The target is a four helix bundle protein from Flavobacteriaceae: MTSAELEYRLIDFAVGCIKLTKTVVKSFAAEHMSGQLIRSSTSSALNYSESIGASSYRDYINKMQICLKELRESKTNLIIQSKSDFYEDNKATEYLIEEANELVKIFSKSIATSKQNNKKI

The starting nanobody, numbered sequentially along its chain, was: EVQLVESGGGLVQPGGSLRLSCAASGSIRIIAFMAWYRQAPGKGRELVAGIFPSGLEAYADSVKGRFTISRDNAKNTLYLQMNSLRPEDTAVYYCAFRILTEGRILSSYYWGQGTLVTVSS

Predicted structure:
């Protein structure tokens, strides 16, 4: 998977999260959690786009670690929403949880691989 | 269990057009990504165009403005309209669906067997 493909995948994830918030059963908790989800999911995509243009290895790793942090936050938020009955139909939430989980694994492995490759320099 | 069948390939002159189709059959849970990839002789497989559940479309830079991806969700069919074809577009074109698997680790990619597109005078 190329960096361009991963960037598009993160954008799609953020767009999916935004669209999900339009279907939430209205409540204070739902509005609060939806706002947090939009922030974290969009932040992951934005930071990855910045990592493509990183000026150094350290800058790249820092931005990648932010992506991972925001994806973990998004995943946990989605799980909380799913278990709190925010939606009449949970299919979209289940998809986004599974996608978030895959993205977390991809970023965890990419960061680990990048650190291993850089140790000898 | 999931089978993808491509059609529409062939021989065409430079500047010509082709329309590829990909029909999916079998038991399909959730389609997370639908795409066309291509592989030219002696080269790796590359993404040509993809469409995400959100409706977001991704195109390789080399095909932007010339190729259009589309889908018919009712028929589980993916299309690629290829216009202004060039000799460098010569490749085997593969349809691919990323499908979420029930309660499992990661989504799985399903691939067609490919359809040959040759652009030559």
């Amino acid at each position: 998977m190329t960096s361009a493909e991963l960037e598009y995948r993160l954008i799609d994830f953020a767009v999916g999260c935004i669209k999900l918030t339009k279907t939430v059963v209205k409540s204070f908790a739902a509005e609060h959690m939806s706002g947090q989800l939009i922030r974290s999911s969009t932040s992951s995509a934005l930071n990855y786009s910045e990592s493509i243009g990183a000026s150094s290895y350290r800058d790249y790793i820092n931005k990648m670690q932010i992506c991972l942090k925001e994806l973990r936050e998004s995943k946990t938020n989605l799980i909380i929403q799913s278990k709190s009955d925010f939606y009449e139909d949970n299919k979209a939430t289940e998809y986004l949880i599974e996608e978030a989980n895959e993205l977390v694994k991809i970023f965890s492995k990419s960061i680990a691989t990048s650190k291993q490759n850089n140790k000898k320099i | 269990e999931v089978q993808l069948v491509e059609s529409g390939g062939g021989l065409v002159q430079p500047g010509g057009s082709l329309r590829l189709s990909c029909a999916a059959s079998g038991s399909i849970r959730i389609i997370a990504f639908m795409a066309w990839y291509r592989q030219a002789p002696g080269k790796g497989r590359e993404l040509v165009a993809g469409i995400f559940p959100s409706g977001l479309e991704a195109y390789a830079d080399s095909v932007k403005g010339r190729f259009t991806i589309s889908r018919d969700n009712a028929k589980n069919t993916l299309y690629l309209q290829m216009n202004s074809l060039r000799p460098e577009d010569t490749a085997v074109y593969y349809c691919a669906f990323r499908i979420l698997t029930e309660g499992r680790i990661l989504s799985s990619y399903y691939w067609g067997q490919g359809t040959l597109v040759t652009v030559s005078s």

All structures and binding effects described here were predicted by computer, and none was measured.

Introducing alanine 32 to lysine and arginine 98 to serine gave much looser predicted binding. The binder's Ala32 in CDR1 had rested on the target's Tyr95, while Arg98 in CDR3 formed salt bridges with the target's Glu99 and Glu102. The variant could not be placed reliably, and the starting sequence remained the working design.

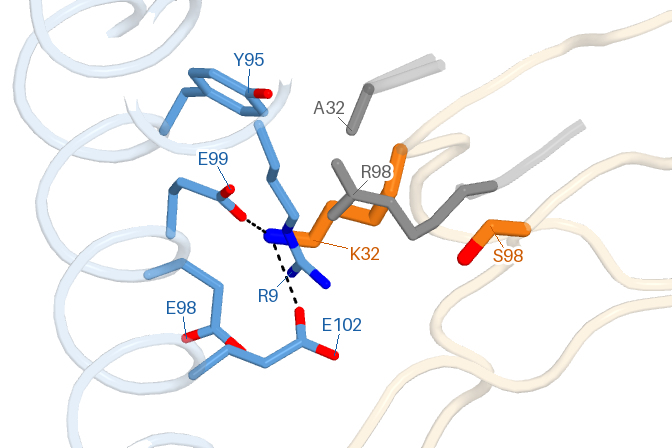
Alanine 32 to lysine and arginine 98 to serine near target Tyr95, Glu99 and Glu102, with old side chains gray, new ones orange and target residues blue. Only one of the repeated predictions is pictured each time, with dashes for its possible hydrogen bonds; the text goes by what most predictions agree on, which may be fewer bonds.

The variant with only arginine 98 to serine, modelled with the target, seemed a far weaker binder and had no dependable pose. Short, neutral serine cannot form salt bridges, so losing those to the target's glutamates probably sufficed to undo the interaction.

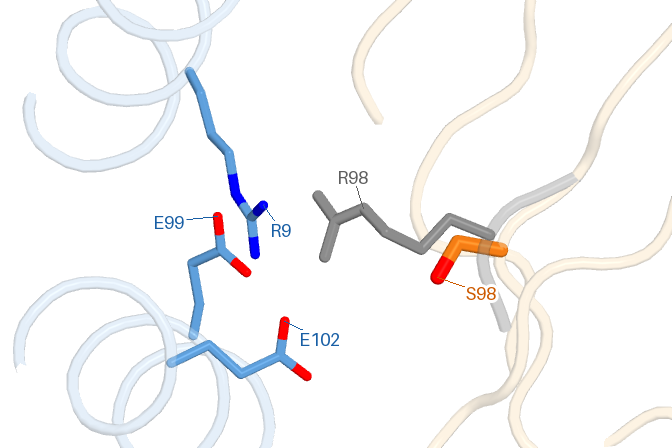
Arginine 98 to serine, overlaid on the earlier pose, near target Arg9, Glu99 and Glu102.

For arginine 98 to lysine, the prediction was greatly weakened binding, again with an uncertain pose. Lysine keeps the positive charge, which suggested that arginine's longer reach and broad hydrogen-bonding tip also mattered.

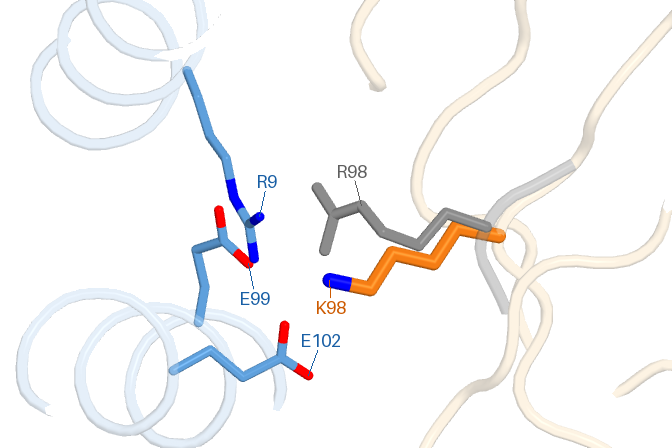
Arginine 98 to lysine, overlaid on the earlier pose, near target Arg9, Glu99 and Glu102.

By the model's reckoning, phenylalanine 52 to histidine made a much weaker binder, with no trustworthy placement. This CDR2 ring had lain against the target's Tyr8, Arg9 and Asp12. Histidine, smaller and more polar, perhaps covered that surface poorly.

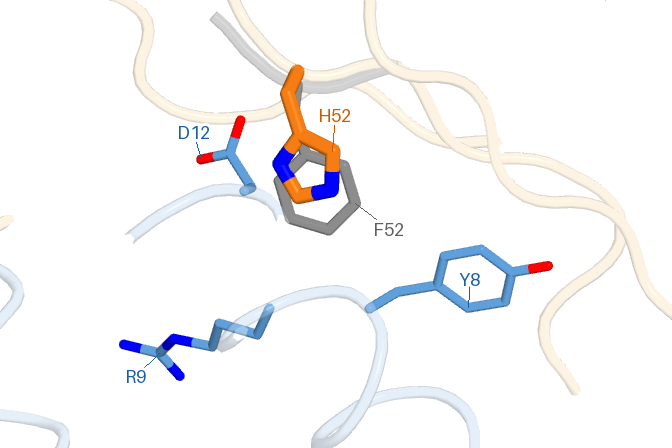
Phenylalanine 52 to histidine, overlaid on the earlier pose, near target Tyr8, Arg9 and Asp12.

When phenylalanine 52 to methionine, proline 53 to valine and serine 54 to threonine together faced the working design, the predicted advantage lay heavily with the working design. Besides removing the ring, they altered a proline touching the target's Tyr95 and a serine hydrogen-bonded to its Asp12 and Lys19. No clear pose emerged, and the replacements' effects could not be separated.

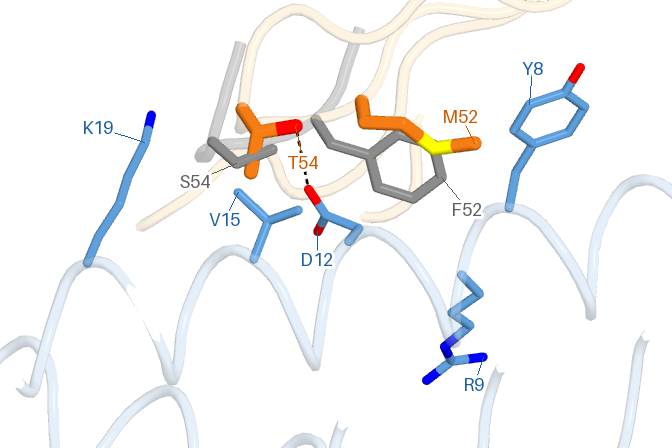
Phenylalanine 52 to methionine and serine 54 to threonine near target Tyr8, Asp12 and Lys19.

Introducing arginine 98 to tyrosine and leucine 106 to valine loosened predicted binding and left the pose in doubt. Tyrosine lacks the charge for salt bridges, and valine shortened a CDR3 side chain that had leaned on the target's Glu102 and Lys105. Either could have contributed.

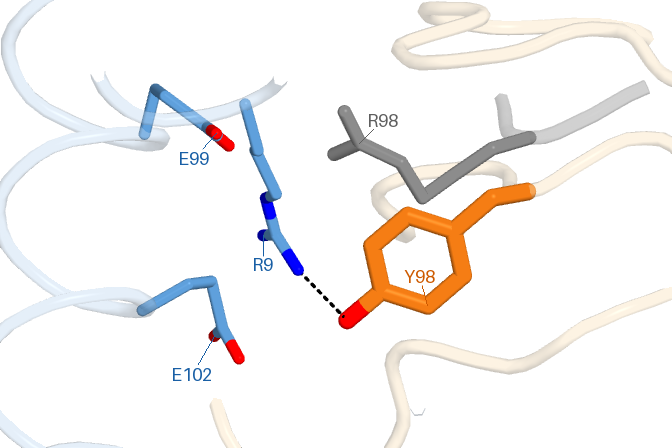
Arginine 98 to tyrosine near target Arg9, Glu99 and Glu102.

The variant with serine 54 to arginine and serine 107 to tyrosine seemed far weaker in the modelled complex. The serines had hydrogen-bonded to the target's Asp12 and Glu102, respectively. Bulky side chains may not fit at such close range, although no reliable pose was available to show this.

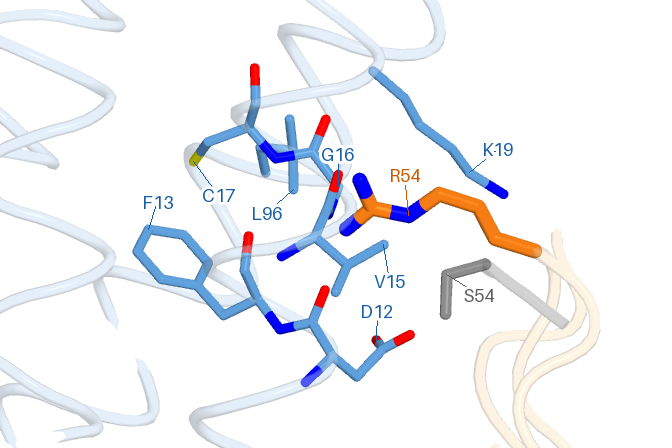
Serine 54 to arginine, overlaid on the earlier pose, near target Asp12, Val15, Gly16 and Lys19.

For alanine 58 to phenylalanine, the prediction was improved binding. In CDR2, alanine had reached only the target's Tyr8, whereas the ring also spread over Ala4 and Glu5, probably burying more helix surface. The binder's Ile30 also came to rest on the target's Tyr95. This variant became the working design.

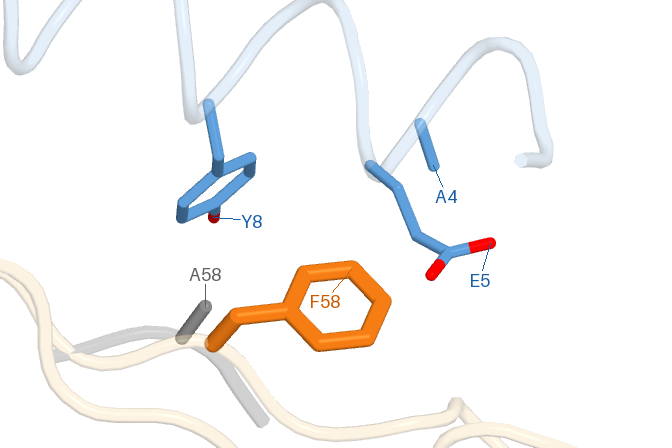
Alanine 58 to phenylalanine near target Ala4, Glu5 and Tyr8.

By the model's reckoning, isoleucine 30 to tyrosine bound about as well as the working design. The ring kept contact with the target's Tyr95 and added Lys91, but the binder's Ser107 lost a hydrogen bond to the target's Glu102, among other shifts. Gains and losses may have cancelled, and isoleucine stayed.

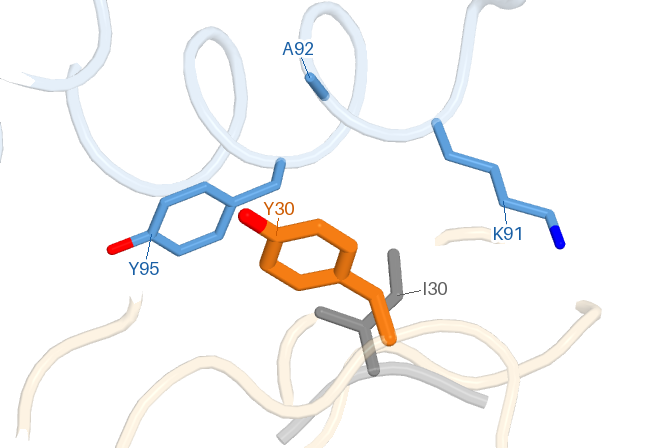
Isoleucine 30 to tyrosine near target Lys91, Ala92 and Tyr95.

Alanine 32 to arginine with arginine 98 to asparagine, set against the working design, gave roughly a predicted tie. Asn98 only grazed the target, but Arg32 took over the salt bridges to the target's Glu99 and Glu102, along with the like-charge approach to Arg9. Apparently this acidic patch could accept an arginine from another loop. Neither replacement was kept.

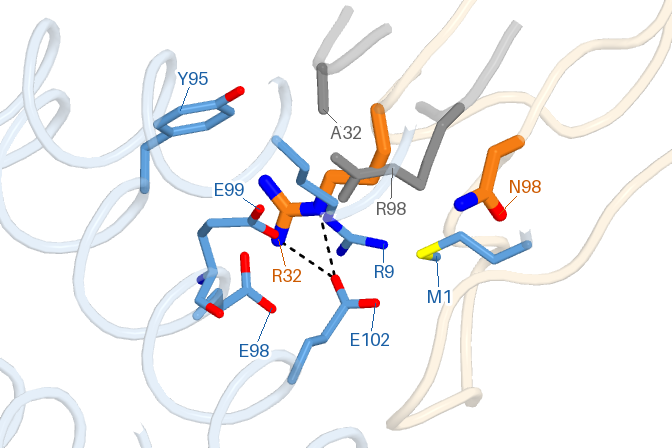
Alanine 32 to arginine and arginine 98 to asparagine near target Arg9, Glu99 and Glu102.

Introducing proline 53 to valine and arginine 98 to lysine gave looser predicted binding. Valine still touched the target's Tyr95, and here lysine retained the salt bridges to Glu99 and Glu102, so the contacts did not explain the decline.

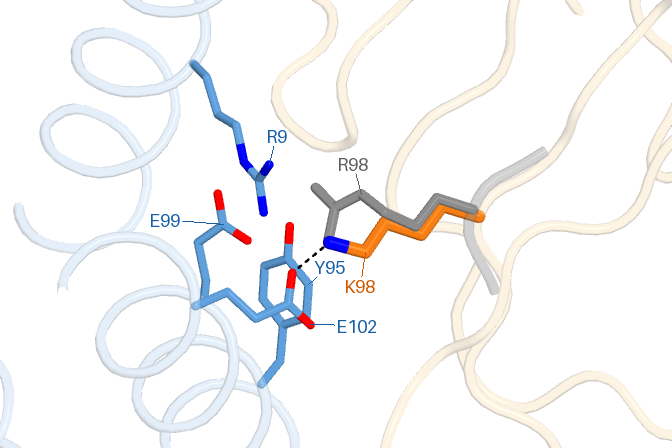
Arginine 98 to lysine near target Arg9, Tyr95, Glu99 and Glu102.

The arginine 98 to leucine variant, modelled with the target, seemed much weaker and could not be positioned with confidence. Nonpolar leucine offers the target's glutamates no partner, and this time no other arginine had been added to stand in.

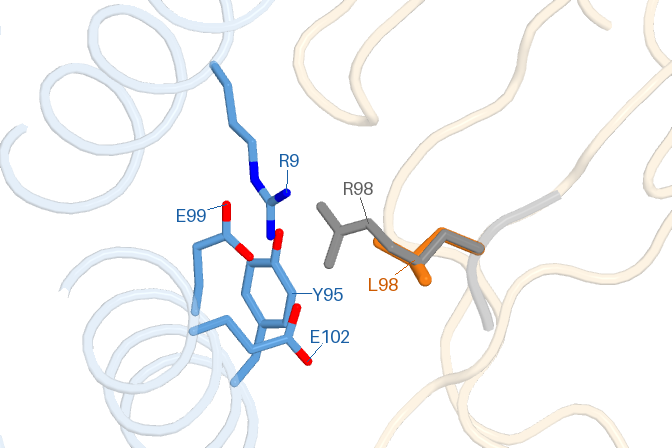
Arginine 98 to leucine, overlaid on the earlier pose, near target Arg9, Glu99 and Glu102.

For leucine 56 to histidine with leucine 100 to isoleucine, the prediction was sharply weakened binding, without a credible pose. Leu56 in CDR2 had covered the target's Tyr8, Ile11 and Asp12, and Leu100 in CDR3 had touched its Tyr95. A polar ring on a largely greasy patch was a plausible cause, but neither replacement was tested alone.

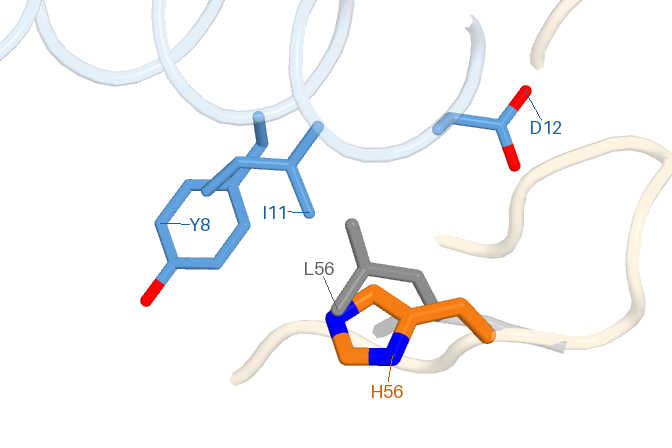
Leucine 56 to histidine near target Tyr8, Ile11 and Asp12.

By the model's reckoning, leucine 100 to arginine with leucine 106 to phenylalanine made a stronger binder. Arg100 kept the contact with the target's Tyr95 and added salt bridges to Glu98, Glu99 and Glu102, despite nearing the positive Arg9. Phe106 settled on the target's Asn101 and Glu102, where leucine had by then been only skimming the helix. The binder's framework Tyr37 also gained a hydrogen bond to the target's Glu5. Better charge pairing probably helped, though the credit could not be divided. Both replacements entered the working design.

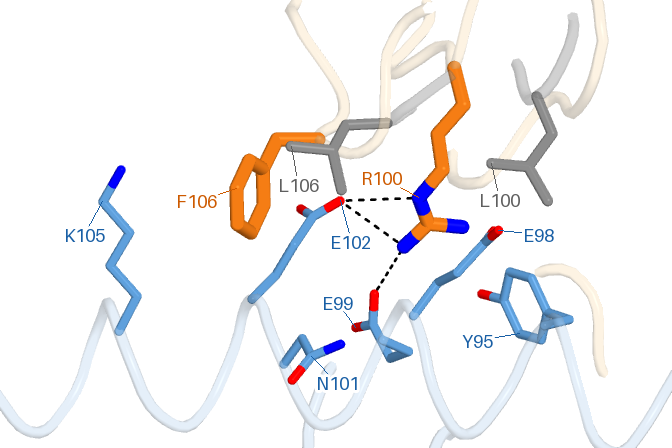
Leucine 100 to arginine and leucine 106 to phenylalanine near target Tyr95, Glu98, Glu99, Asn101 and Glu102.

When leucine 56 to valine, glutamate 57 to tyrosine and phenylalanine 106 to glycine together faced the working design, the predicted advantage went to the variant. Val56 kept leucine's contacts and added the target's Val15, while the binder's Ser54 gained hydrogen bonds to the target backbone at Asp12 and Gly16, suggesting that CDR2 sat more snugly. The binder's Arg100 also no longer lay close to the target's Arg9. Tyr57, like the glutamate before it, only brushed the target's Tyr8, and Gly106 gave up nearly all the ring's contact. The replacements were carried forward together, their separate contributions unknown.

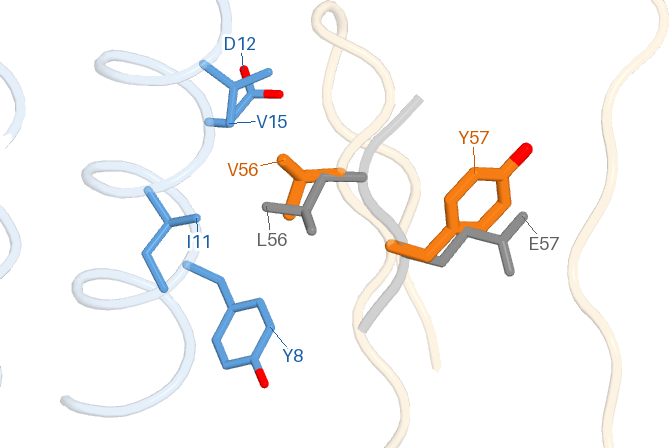
Leucine 56 to valine and glutamate 57 to tyrosine near target Tyr8, Ile11, Asp12 and Val15.

Introducing arginine 29 to tyrosine, phenylalanine 52 to leucine and tyrosine 109 to asparagine gave far looser predicted binding and no settled pose. These replacements removed a CDR1 charge paired with the target's Glu98, the ring over its Tyr8, Arg9 and Asp12, and a CDR3 hydroxyl bonded to its Glu5. Any of those losses could have mattered, and the working design stood.

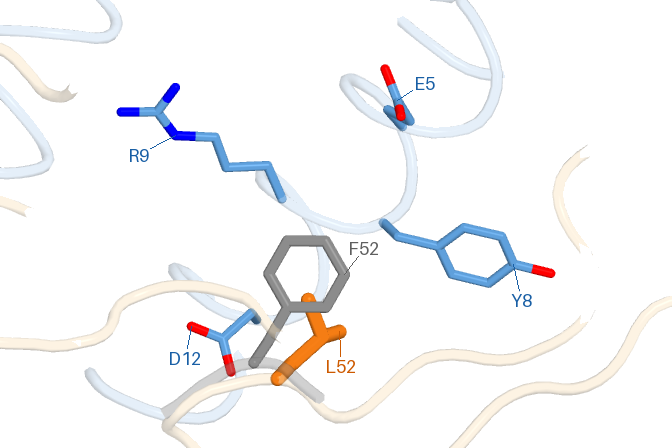
Phenylalanine 52 to leucine near target Glu5, Tyr8, Arg9 and Asp12.

The best design, predicted to bind far better than the start, carried the replacements Val56, Tyr57, Phe58, Arg100 and Gly106: EVQLVESGGGLVQPGGSLRLSCAASGSIRIIAFMAWYRQAPGKGRELVAGIFPSGVYFYADSVKGRFTISRDNAKNTLYLQMNSLRPEDTAVYYCAFRIRTEGRIGSSYYWGQGTLVTVSS

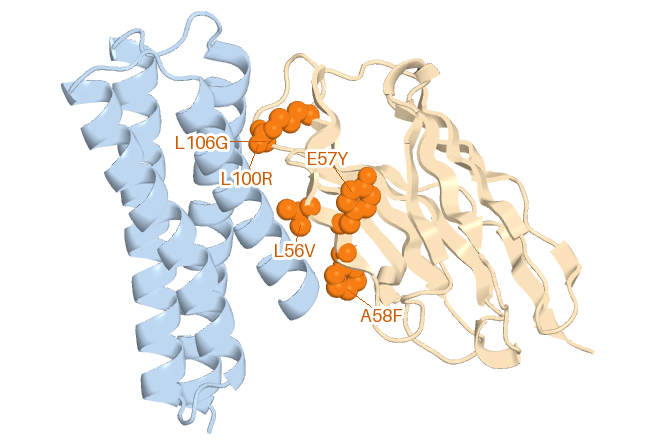
The final complex, with target pale blue, binder pale orange and side chains differing from the start as orange spheres.

Overall, the predictions favored nonpolar cover for the target helix running from Ala4 to Val15, supplied by the binder's Phe52, Val56 and Phe58. A small polar side chain, the binder's Ser54, suited the target's Asp12, while the binder's Tyr37 and Tyr109 hydrogen-bonded to the target's Glu5.

Across the site, the target's Glu98, Glu99 and Glu102 favored arginines, placed at binder positions 29, 98 and 100, with Ser107 adding hydrogen bonds. The binder's Ile30 and Pro53 rested on the target's Tyr95, whereas position 106 did not appear to need a side chain.

The predictions argued against replacing the binder's Phe52, or exchanging its Arg98, even for lysine, unless another arginine took over the salt bridges. Less certainly, since these came only in combination, they also disfavored enlarging its Ser54 or Ser107 and putting a polar ring at position 56.